Side-chain swaps in a nanobody against a carboxypeptidase-like regulatory domain-containing protein

A lysine stands beside a threonine-rich stretch of strands on the target, a carboxypeptidase-like regulatory domain-containing protein from Streptomycetaceae. The binder modelled against this surface is a 122-residue nanobody. All structures and binding changes described here are computed predictions, not experimental observations.

Target sequence: MHVNPPKHWGKYAGTVLGADDAGGTAPLAGATVRLDAKTSSHTLTTAEDGTFALWLDARDAPLTVTVTKDGYQPATAKVKIEKGETTIGDFTLKKAP

Starting binder sequence: QVQLVESGGGLVQAGGSLRLSCAASGSTSRFDLMGWYRQAPGKQRELVAVINDYGGTYYADSVEGRSTISSDNAKNTVYLQLSSLKPEDTAVYYCNAIELDDGVPGSKYNYWGQGTQVTVSS

The predicted pose of the binder on its target:
């Protein structure tokens, strides 16, 4: 059964990659993606292919997104969500200094 | 120009507590992410804790349950309360602040302090 999202909701999705010292990148599984919004917060964990996604109320945007993984430098972004749309926000984390 | 200045380090007995402070100057806007890293002699610098502008926090496993990061956004200041300190927590603690460029994902400006020494004795 396919369930349509509420009218005010949008989807935020992306992929987290880890950069190695040789200039390559690979999906970063098990990274923590924290989404903080006006009235809510969410914590996601990236899948084996480095992906994450969440539907949320677009009126609660902008989101402050913080991505962390042991051994890597955190990254953050401010993300606007539009109702009825998918917003893509990818991250590449560098190894911790 | 932005400067981060750490304070609150020192010598403390195992089991004790310290509160580290990091004050930023020279910025006209709030930082999007502030946090603490540490580096023990002969080891790589490791993340301890970060806090974002909504108050969302992350802690490294090694300090979770024994540390609290907080911020005073009006003062561009971040704090790290360390408790139940162990000799393994001995390190130089560095403040970090990240300022995003408008509309660009990821970190644009990455600022580091000069560090404050924390020494935990048996």
């Amino acid at each position: 059964m396919h369930v349509n999202p509420p009218k005010h909701w949008g989807k935020y999705a992306g992929t987290v990659l880890g950069a190695d010292d040789a200039g390559g990148t690979a999906p970063l599984a098990g990274a923590t993606v924290r989404l903080d919004a006006k009235t809510s917060s969410h914590t996601l964990t990236t899948a084996e292919d480095g992906t994450f996604a969440l539907w949320l109320d677009a009126r609660d945007a902008p989101l402050t997104v913080t991505v962390t993984k042991d051994g890597y430098q955190p990254a953050t972004a401010k993300v606007k969500i539009e109702k009825g749309e998918t917003t893509i926000g990818d991250f590449t984390l560098k190894k911790a200094p | 120009q932005v400067q981060l200045v750490e304070s609150g380090g020192g010598l403390v007995q195992a089991g004790g507590s310290l509160r580290l402070s990091c004050a930023a100057s020279g910025s006209t806007s709030r930082f999007d992410l502030m946090g603490w890293y540490r580096q023990a002699p002969g080891k790589q610098r490791e993340l301890v804790a970060v806090i974002n502008d909504y108050g969302g926090t992350y802690y490294a496993d090694s300090v979770e349950g024994r540390s609290t990061i907080s911020s005073d956004n009006a003062k561009n200041t971040v704090y790290l309360q360390l408790s139940s300190l162990k000799p393994e927590d001995t390190a130089v603690y560095y403040c970090n602040a990240i300022e995003l460029d408008d509309g660009v994902p990821g970190s644009k400006y990455n600022y580091w302090g000069q560090g404050t020494q924390v020494t935990v004795s048996s």

Numbering is sequential along each chain and follows no antibody scheme. Residues belong to the binder unless marked as the target's.

In the starting design, Asp32 of CDR1 and Asp53 of CDR2 form salt bridges with target Lys78. Asn52 hydrogen-bonds to target Asp36 and Thr66, while Leu33 and Leu100 rest on target Thr76 and its neighbours. From the framework, Tyr37 meets target Pro74, and Arg45 and Trp112 meet target Pro97. Each candidate is made from, and compared with, the best design so far, called the incumbent.

1. Y54Q gives essentially no change in predicted binding. Tyr54 in CDR2 lies against target Asp36, Ala37 and Thr64 and hydrogen-bonds to the backbone of target Pro62. Glutamine keeps only the packing on target Asp36 and Thr64, which suggests that the other contacts add little. The starting design remains the incumbent.

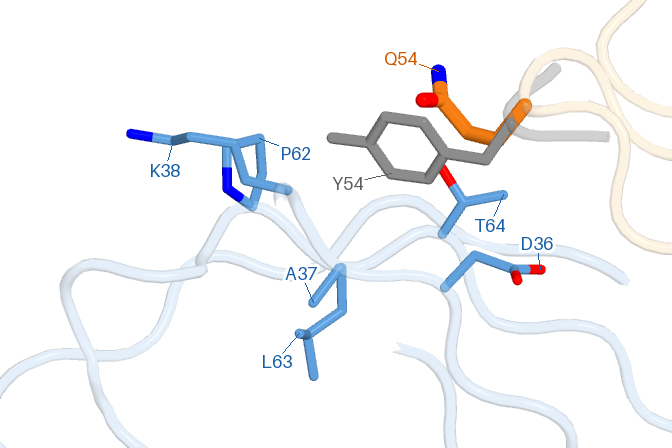
Y54Q, with the old side chain in gray, the new one in orange, and target residues including Asp36, Pro62 and Thr64 in blue. Here and below, any dashes link polar atoms that lie close in one sampled model; the discussion ignores those that don't recur across predictions.

2. Once D32G+Y58R is introduced, binding is expected to stay about level. Glycine gives up the salt bridge from Asp32 to target Lys78. In CDR2, Tyr58 packs against target Thr68 and hydrogen-bonds to target Asp70, whereas arginine hydrogen-bonds to target Thr32 and Thr68. A loss and a gain may cancel, or both may be minor. Neither swap is kept.

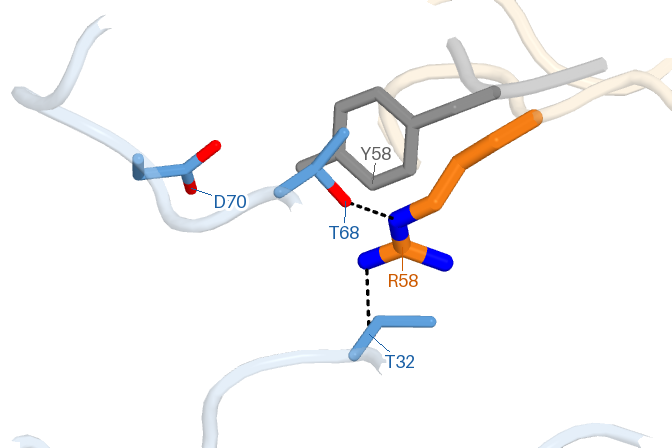
Y58R beside target Thr32, Thr68 and Asp70.

3. In terms of predicted binding, G56Y+L100I is superior to the incumbent. Gly56 in CDR2 only grazes target Arg34 and Asp36, while tyrosine settles against target Arg34 and Thr66. In CDR3, isoleucine covers target Thr76 and Ala77 as leucine does. Tyr58 gains a hydrogen bond to the backbone of target Asp70, although Asn52 leaves target Thr64 and Asn110 loses its hydrogen bond to target Gln73. The added ring plausibly fills unused space, but neither swap is tested alone. Both are carried forward.

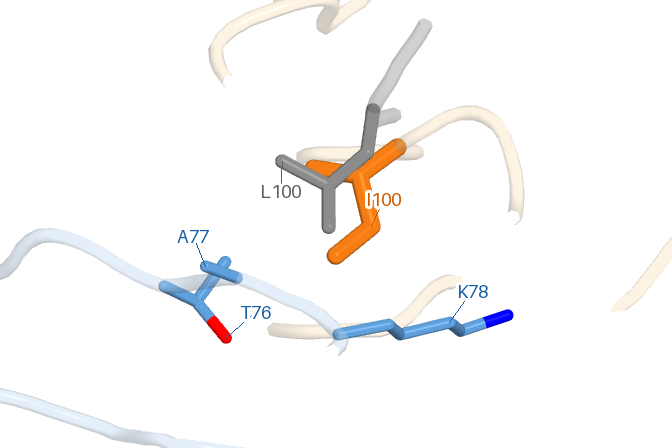
L100I beside target Thr76, Ala77 and Lys78.

4. With N96K, the binder's computed affinity falls sharply. Asn96, at the base of CDR3, makes only slight contact with target Gln73, and the variant cannot be placed reliably on the target. A long, charged side chain may be hard to accommodate here. The incumbent stands.

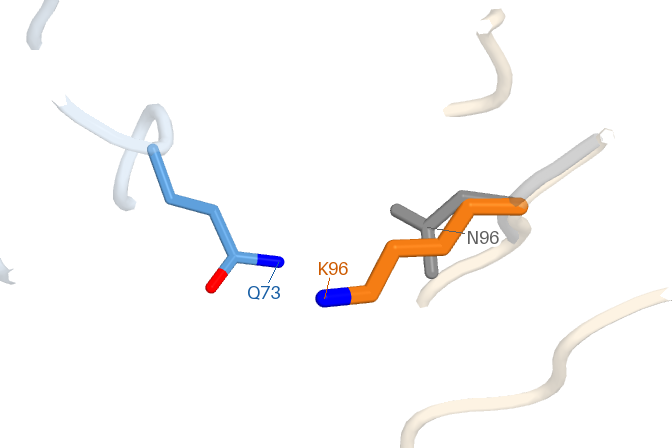
N96K laid onto the incumbent's pose, near target Gln73.

5. The prediction for I100M is, in short, far worse. Ile100 sits on target Thr76 and Ala77, but with methionine no dependable binding arrangement emerges. Both residues are hydrophobic, so shape probably matters, with a compact, branched chain suiting this strand better than a flexible one. Isoleucine stays.

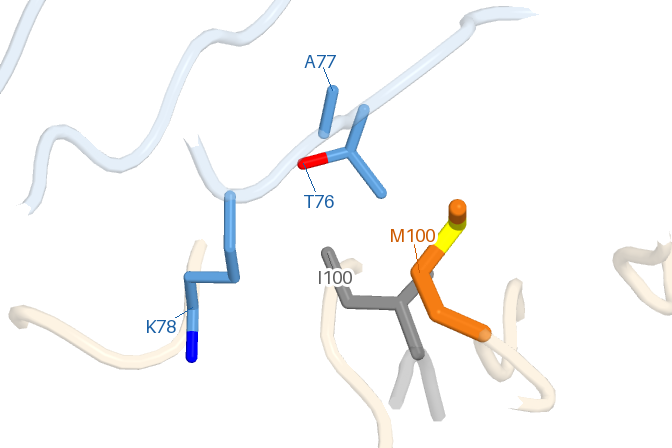
I100M with target Thr76, Ala77 and Lys78.

6. Under D53Y, interaction with the target is predicted to be strongly disfavoured. In this incumbent Asp53 merely brushes target Thr64, and the variant's position on the target is uncertain. So light a contact does not explain the loss, though added bulk or the removal of negative charge near target Lys78 could contribute. The swap is dropped.

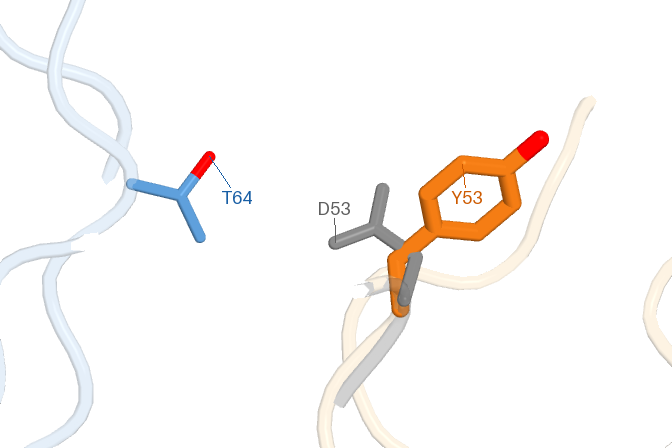
D53Y overlaid on the incumbent's pose, near target Thr64.

7. I98R marks a large regression in modelled binding. Ile98 in CDR3 lies just within reach of target Thr76, and the arginine variant yields no trustworthy complex. Isoleucine may support the loop or occupy a space too tight for a large cation. It is retained.

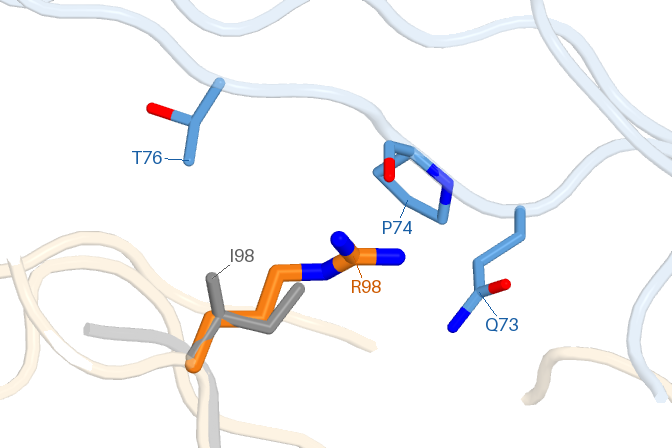
I98R laid onto the incumbent's pose, with target Gln73, Pro74 and Thr76.

8. Once Y58H is made, binding is expected to increase greatly. Tyr58 rests on target Thr68 and hydrogen-bonds to the backbone of target Asp70, and histidine keeps the packing without that bond. The smaller ring may fit more comfortably, but the contacts alone do not account for the gain. This candidate becomes the incumbent.

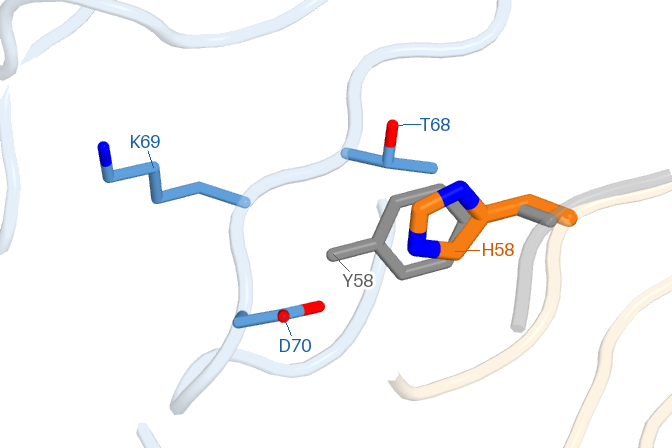
Y58H beside target Thr68, Lys69 and Asp70.

9. For binding the target, L33F+N96E is predicted to be far inferior. Phenylalanine extends the contact of Leu33 from target Thr76 to target Pro74 as well. Asn96 by now hydrogen-bonds to target Gln73, whereas glutamate finds no lasting partner. Despite new packing elsewhere, Tyr37 leaves target Gln73 and Ala96, and Val50 leaves target Pro74. Either the bulk or the charge could be unsettling this patch, and neither swap is kept.

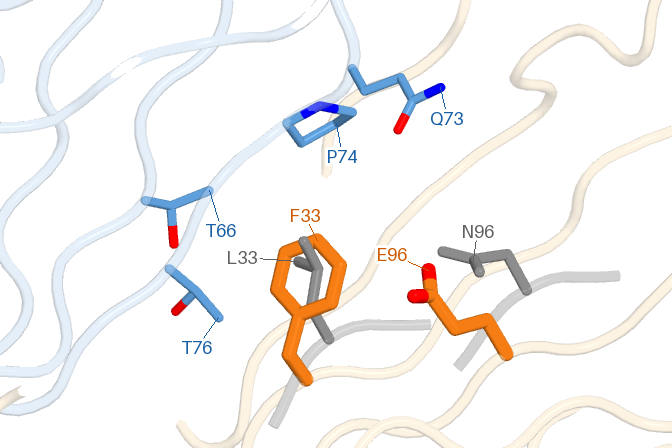
L33F+N96E with target Thr66, Gln73, Pro74 and Thr76.

10. When the binder is modified through Y56N+I100L, its computed affinity holds roughly steady. Asparagine touches target Asp36 where Tyr56 covers target Arg34 and Thr66, and leucine keeps target Thr76 but not target Ala77. The binder shifts, bringing framework Gln44 and Arg45 onto target Gly71 while Tyr37 and Leu47 lose packing. This seems to be an alternative fit of similar quality, and the incumbent is unchanged.

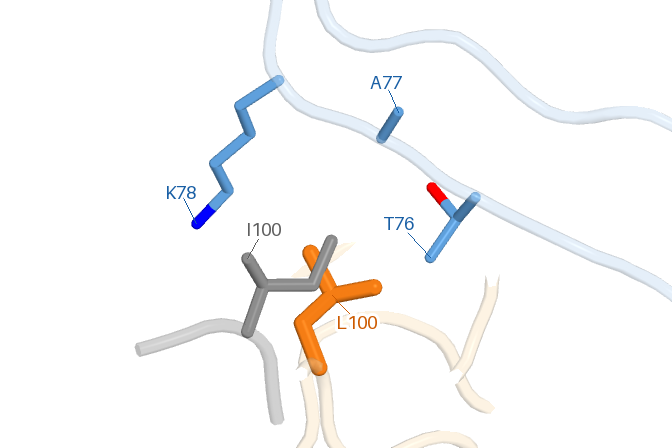
I100L beside target Thr76, Ala77 and Lys78.

11. Put briefly, H58Q+N110L is much worse in predicted binding. It removes the His58 ring from target Thr68 and replaces Asn110 of CDR3, which lightly touches target Gln73, with a side chain unable to hydrogen-bond. No reliable pose results, and the cost cannot be assigned to either swap. Both are discarded.

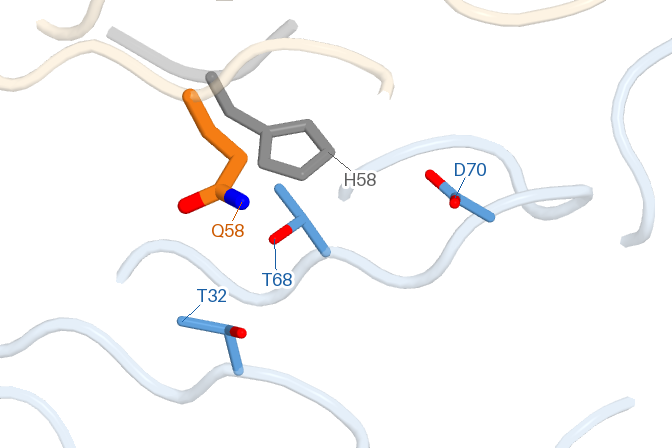
H58Q with target Thr32, Thr68 and Asp70.

12. Under Y54R+Y56K, the modelled interaction is heavily disfavoured. Tyr54 covers target Asp36, Ala37 and Thr64, and Tyr56 covers target Arg34 and Thr66, but the variant has no well-defined placement. Each tyrosine has given way to a neutral amide in an earlier candidate without evident cost, so positive charge near target Arg34 is a plausible culprit. The tyrosines stay.

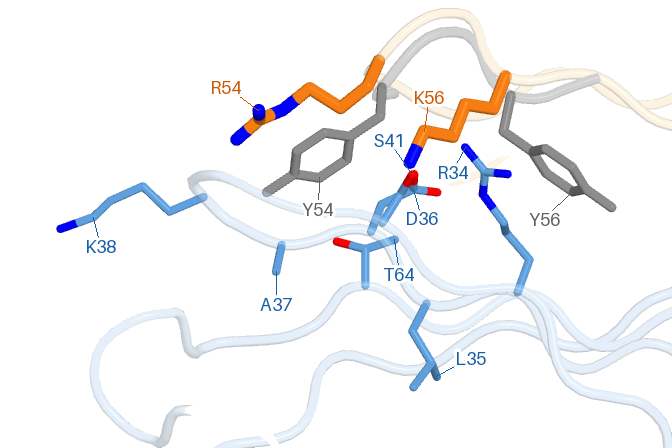
Y54R+Y56K overlaid on the incumbent's pose, near target Arg34, Asp36, Lys38 and Thr64.

13. D32T+N110D registers as a predicted improvement on the incumbent. Threonine trades the Asp32 salt bridge with target Lys78 for packing on target Thr76 and Lys78. Aspartate turns the faint contact of Asn110 with target Gln73 into a hydrogen bond, as suits a carboxylate facing an amide. Asp53 also gains packing and a hydrogen bond at target Thr64. The contributions cannot be separated, and both swaps pass into the new incumbent.

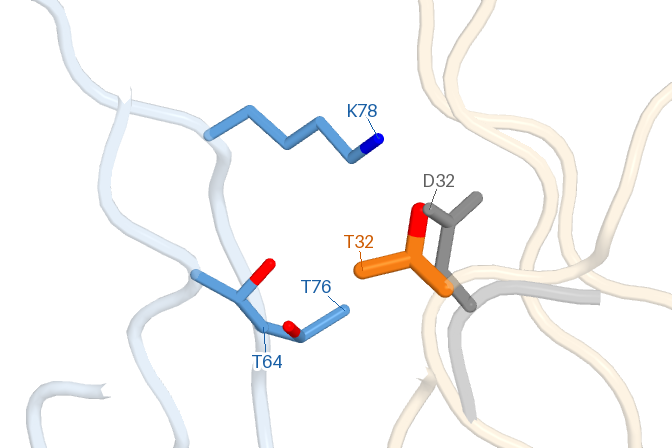
D32T beside target Thr64, Thr76 and Lys78.

14. Once D53Y+I100F is applied, binding is expected to decrease steeply. Tyrosine forfeits the hydrogen bond and packing of Asp53 at target Thr64, along with its salt bridge to target Lys78, and makes no stable contact in return. Phenylalanine adds target Lys78 to the contacts of Ile100, but framework packing on target Pro74 and Ala96 loosens, and Arg30 approaches the like-charged target Lys78. Candidate 6 suggests that D53Y alone could explain the result. Neither swap is adopted.

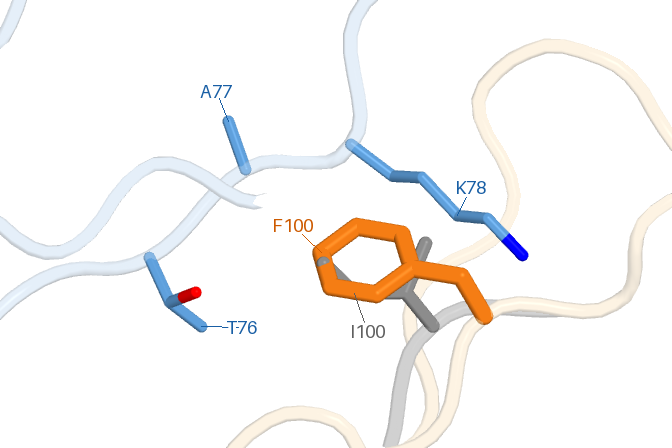
I100F with target Thr76, Ala77 and Lys78.

15. In terms of modelled affinity, T32Q makes the binder inferior to the incumbent. Glutamine keeps threonine's packing on target Thr76 and Lys78, reaches target Thr64, and hydrogen-bonds to target Thr76 and the backbone of target Ala77. However, Asp53 loses its salt bridge to target Lys78, Asp110 its bond to target Gln73, and Tyr37 its packing on target Pro74. These losses apparently outweigh the local gains, so threonine stays.

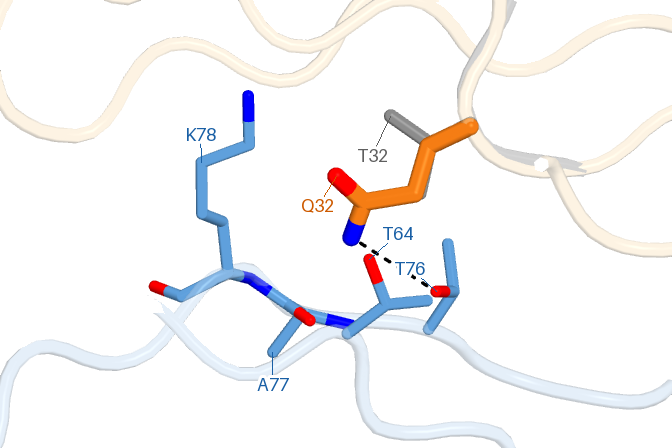
T32Q beside target Thr64, Thr76, Ala77 and Lys78.

16. Through L33Q+D53T, predicted affinity drops a long way. Glutamine puts a polar group where Leu33 lies on target Pro74 and Thr76, and threonine removes the carboxylate of Asp53, which engages target Thr64 and Lys78. Either could be costly, but the complex is too uncertain to tell. The incumbent remains.

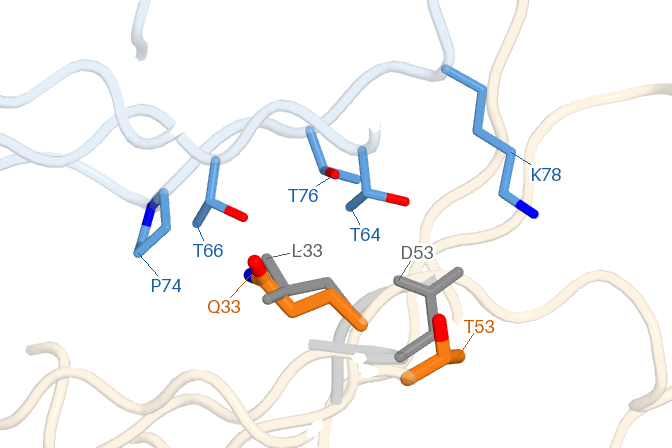
L33Q+D53T laid onto the incumbent's pose, near target Thr64, Pro74, Thr76 and Lys78.

17. The computed verdict on L33F+Y54W is simple: far worse. Both larger rings keep the existing packing, with phenylalanine adding target Thr66 and tryptophan adding target Lys38 and a hydrogen bond to target Thr64. Meanwhile Tyr37 comes off target Pro74, Arg45 leaves target Ala96, and Asp110 loses its bond to target Gln73. Bulk on one side may lift the other, though neither swap is isolated. Both are set aside.

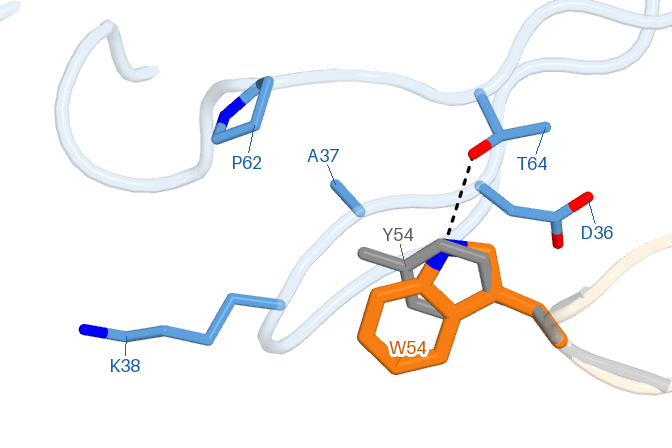
Y54W with target Asp36, Ala37, Lys38 and Thr64.

18. Under D102R, binding is expected to be strongly disfavoured. Asp102 in CDR3 only skirts target Lys78, and the variant has no convincing bound arrangement. Charges act beyond direct contact, so the reversal may turn attraction to that lysine into repulsion. Aspartate is retained.

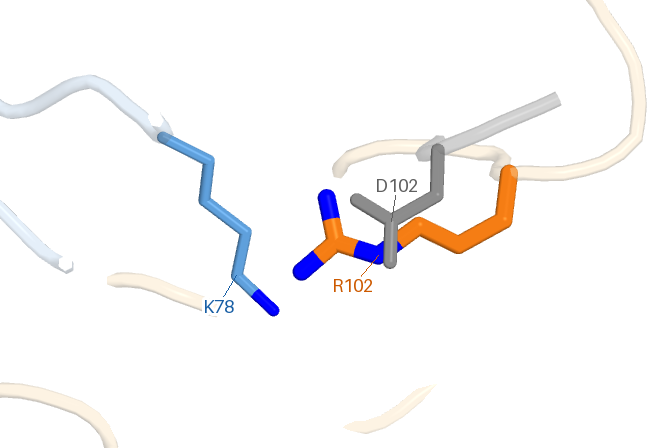
D102R overlaid on the incumbent's pose, near target Lys78.

19. N52D amounts to a large predicted regression. Asn52 hydrogen-bonds to target Asp36 and Thr66. Aspartate still touches target Thr64 but loses those bonds and presses a negative charge against target Asp36. Leu33 and Tyr54 gain contacts, while Val50 and Tyr56 lose some. With size nearly unchanged, the missing hydrogen-bond donor and the charge repulsion are the likely causes. The incumbent stands.

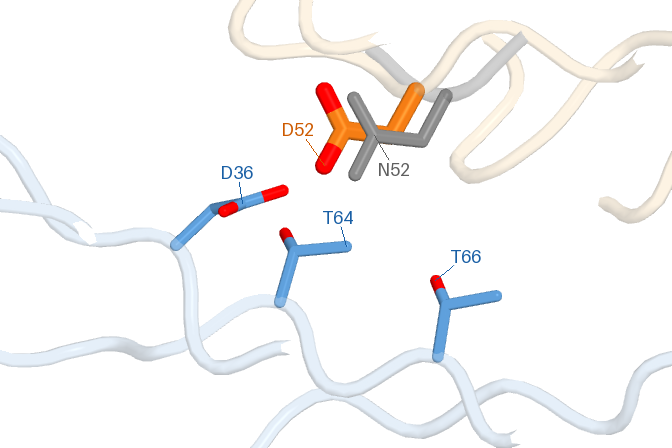
N52D beside target Asp36, Thr64 and Thr66.

The best design overall is candidate 13, which carries D32T+G56Y+Y58H+L100I+N110D. It is predicted to bind far better than the starting design, and its interface is modelled with confidence.

Final binder sequence: QVQLVESGGGLVQAGGSLRLSCAASGSTSRFTLMGWYRQAPGKQRELVAVINDYGYTHYADSVEGRSTISSDNAKNTVYLQLSSLKPEDTAVYYCNAIEIDDGVPGSKYDYWGQGTQVTVSS

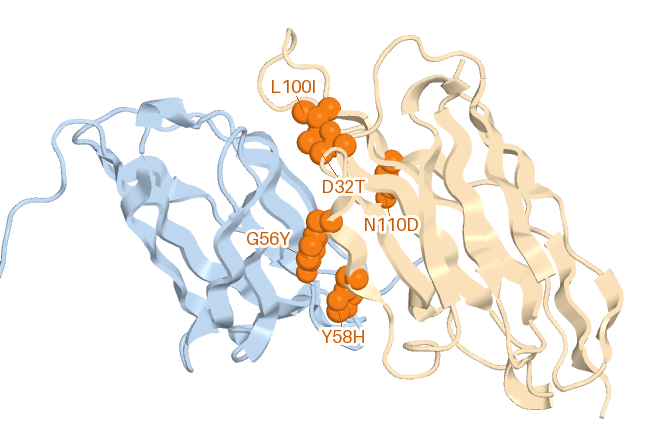
The whole final complex, with the target in pale blue, the binder in pale orange, and side chains that differ from the start as orange spheres.

The predictions favour compact side chains over the target strand bearing Thr76 and Lys78: threonine at binder position 32, leucine at 33, and isoleucine at 98 and 100, with leucine also plausible at 100. Around these they favour matched polar partners, namely the Asn52 amide for target Asp36 and Thr66, the Asp53 carboxylate for target Thr64 and Lys78, and Asp110 for target Gln73. The gain from binder Thr32 and Asp110 is seen only as a pair.

Histidine at 58, against target Thr68, is the one gain traced to a single swap. Tyrosines at 54 and 56 cover the region around target Arg34 and Asp36, where neutral amides also appear tolerable. Tyr37, Arg45, Leu47, Val50 and Trp112 complete the interface on the target loops holding Pro74, Ala96 and Pro97.

The predictions disfavour positive charge at binder positions 96, 98 and 102 or at 54 and 56 together, an acid at 52, tyrosine at 53 and methionine at 100. Candidates with phenylalanine at 33 or 100, or tryptophan at 54, also fare poorly, though always with a second swap present. Against this target, extra local contacts from a larger side chain seem to be worth less than keeping the framework packing and polar pairings intact.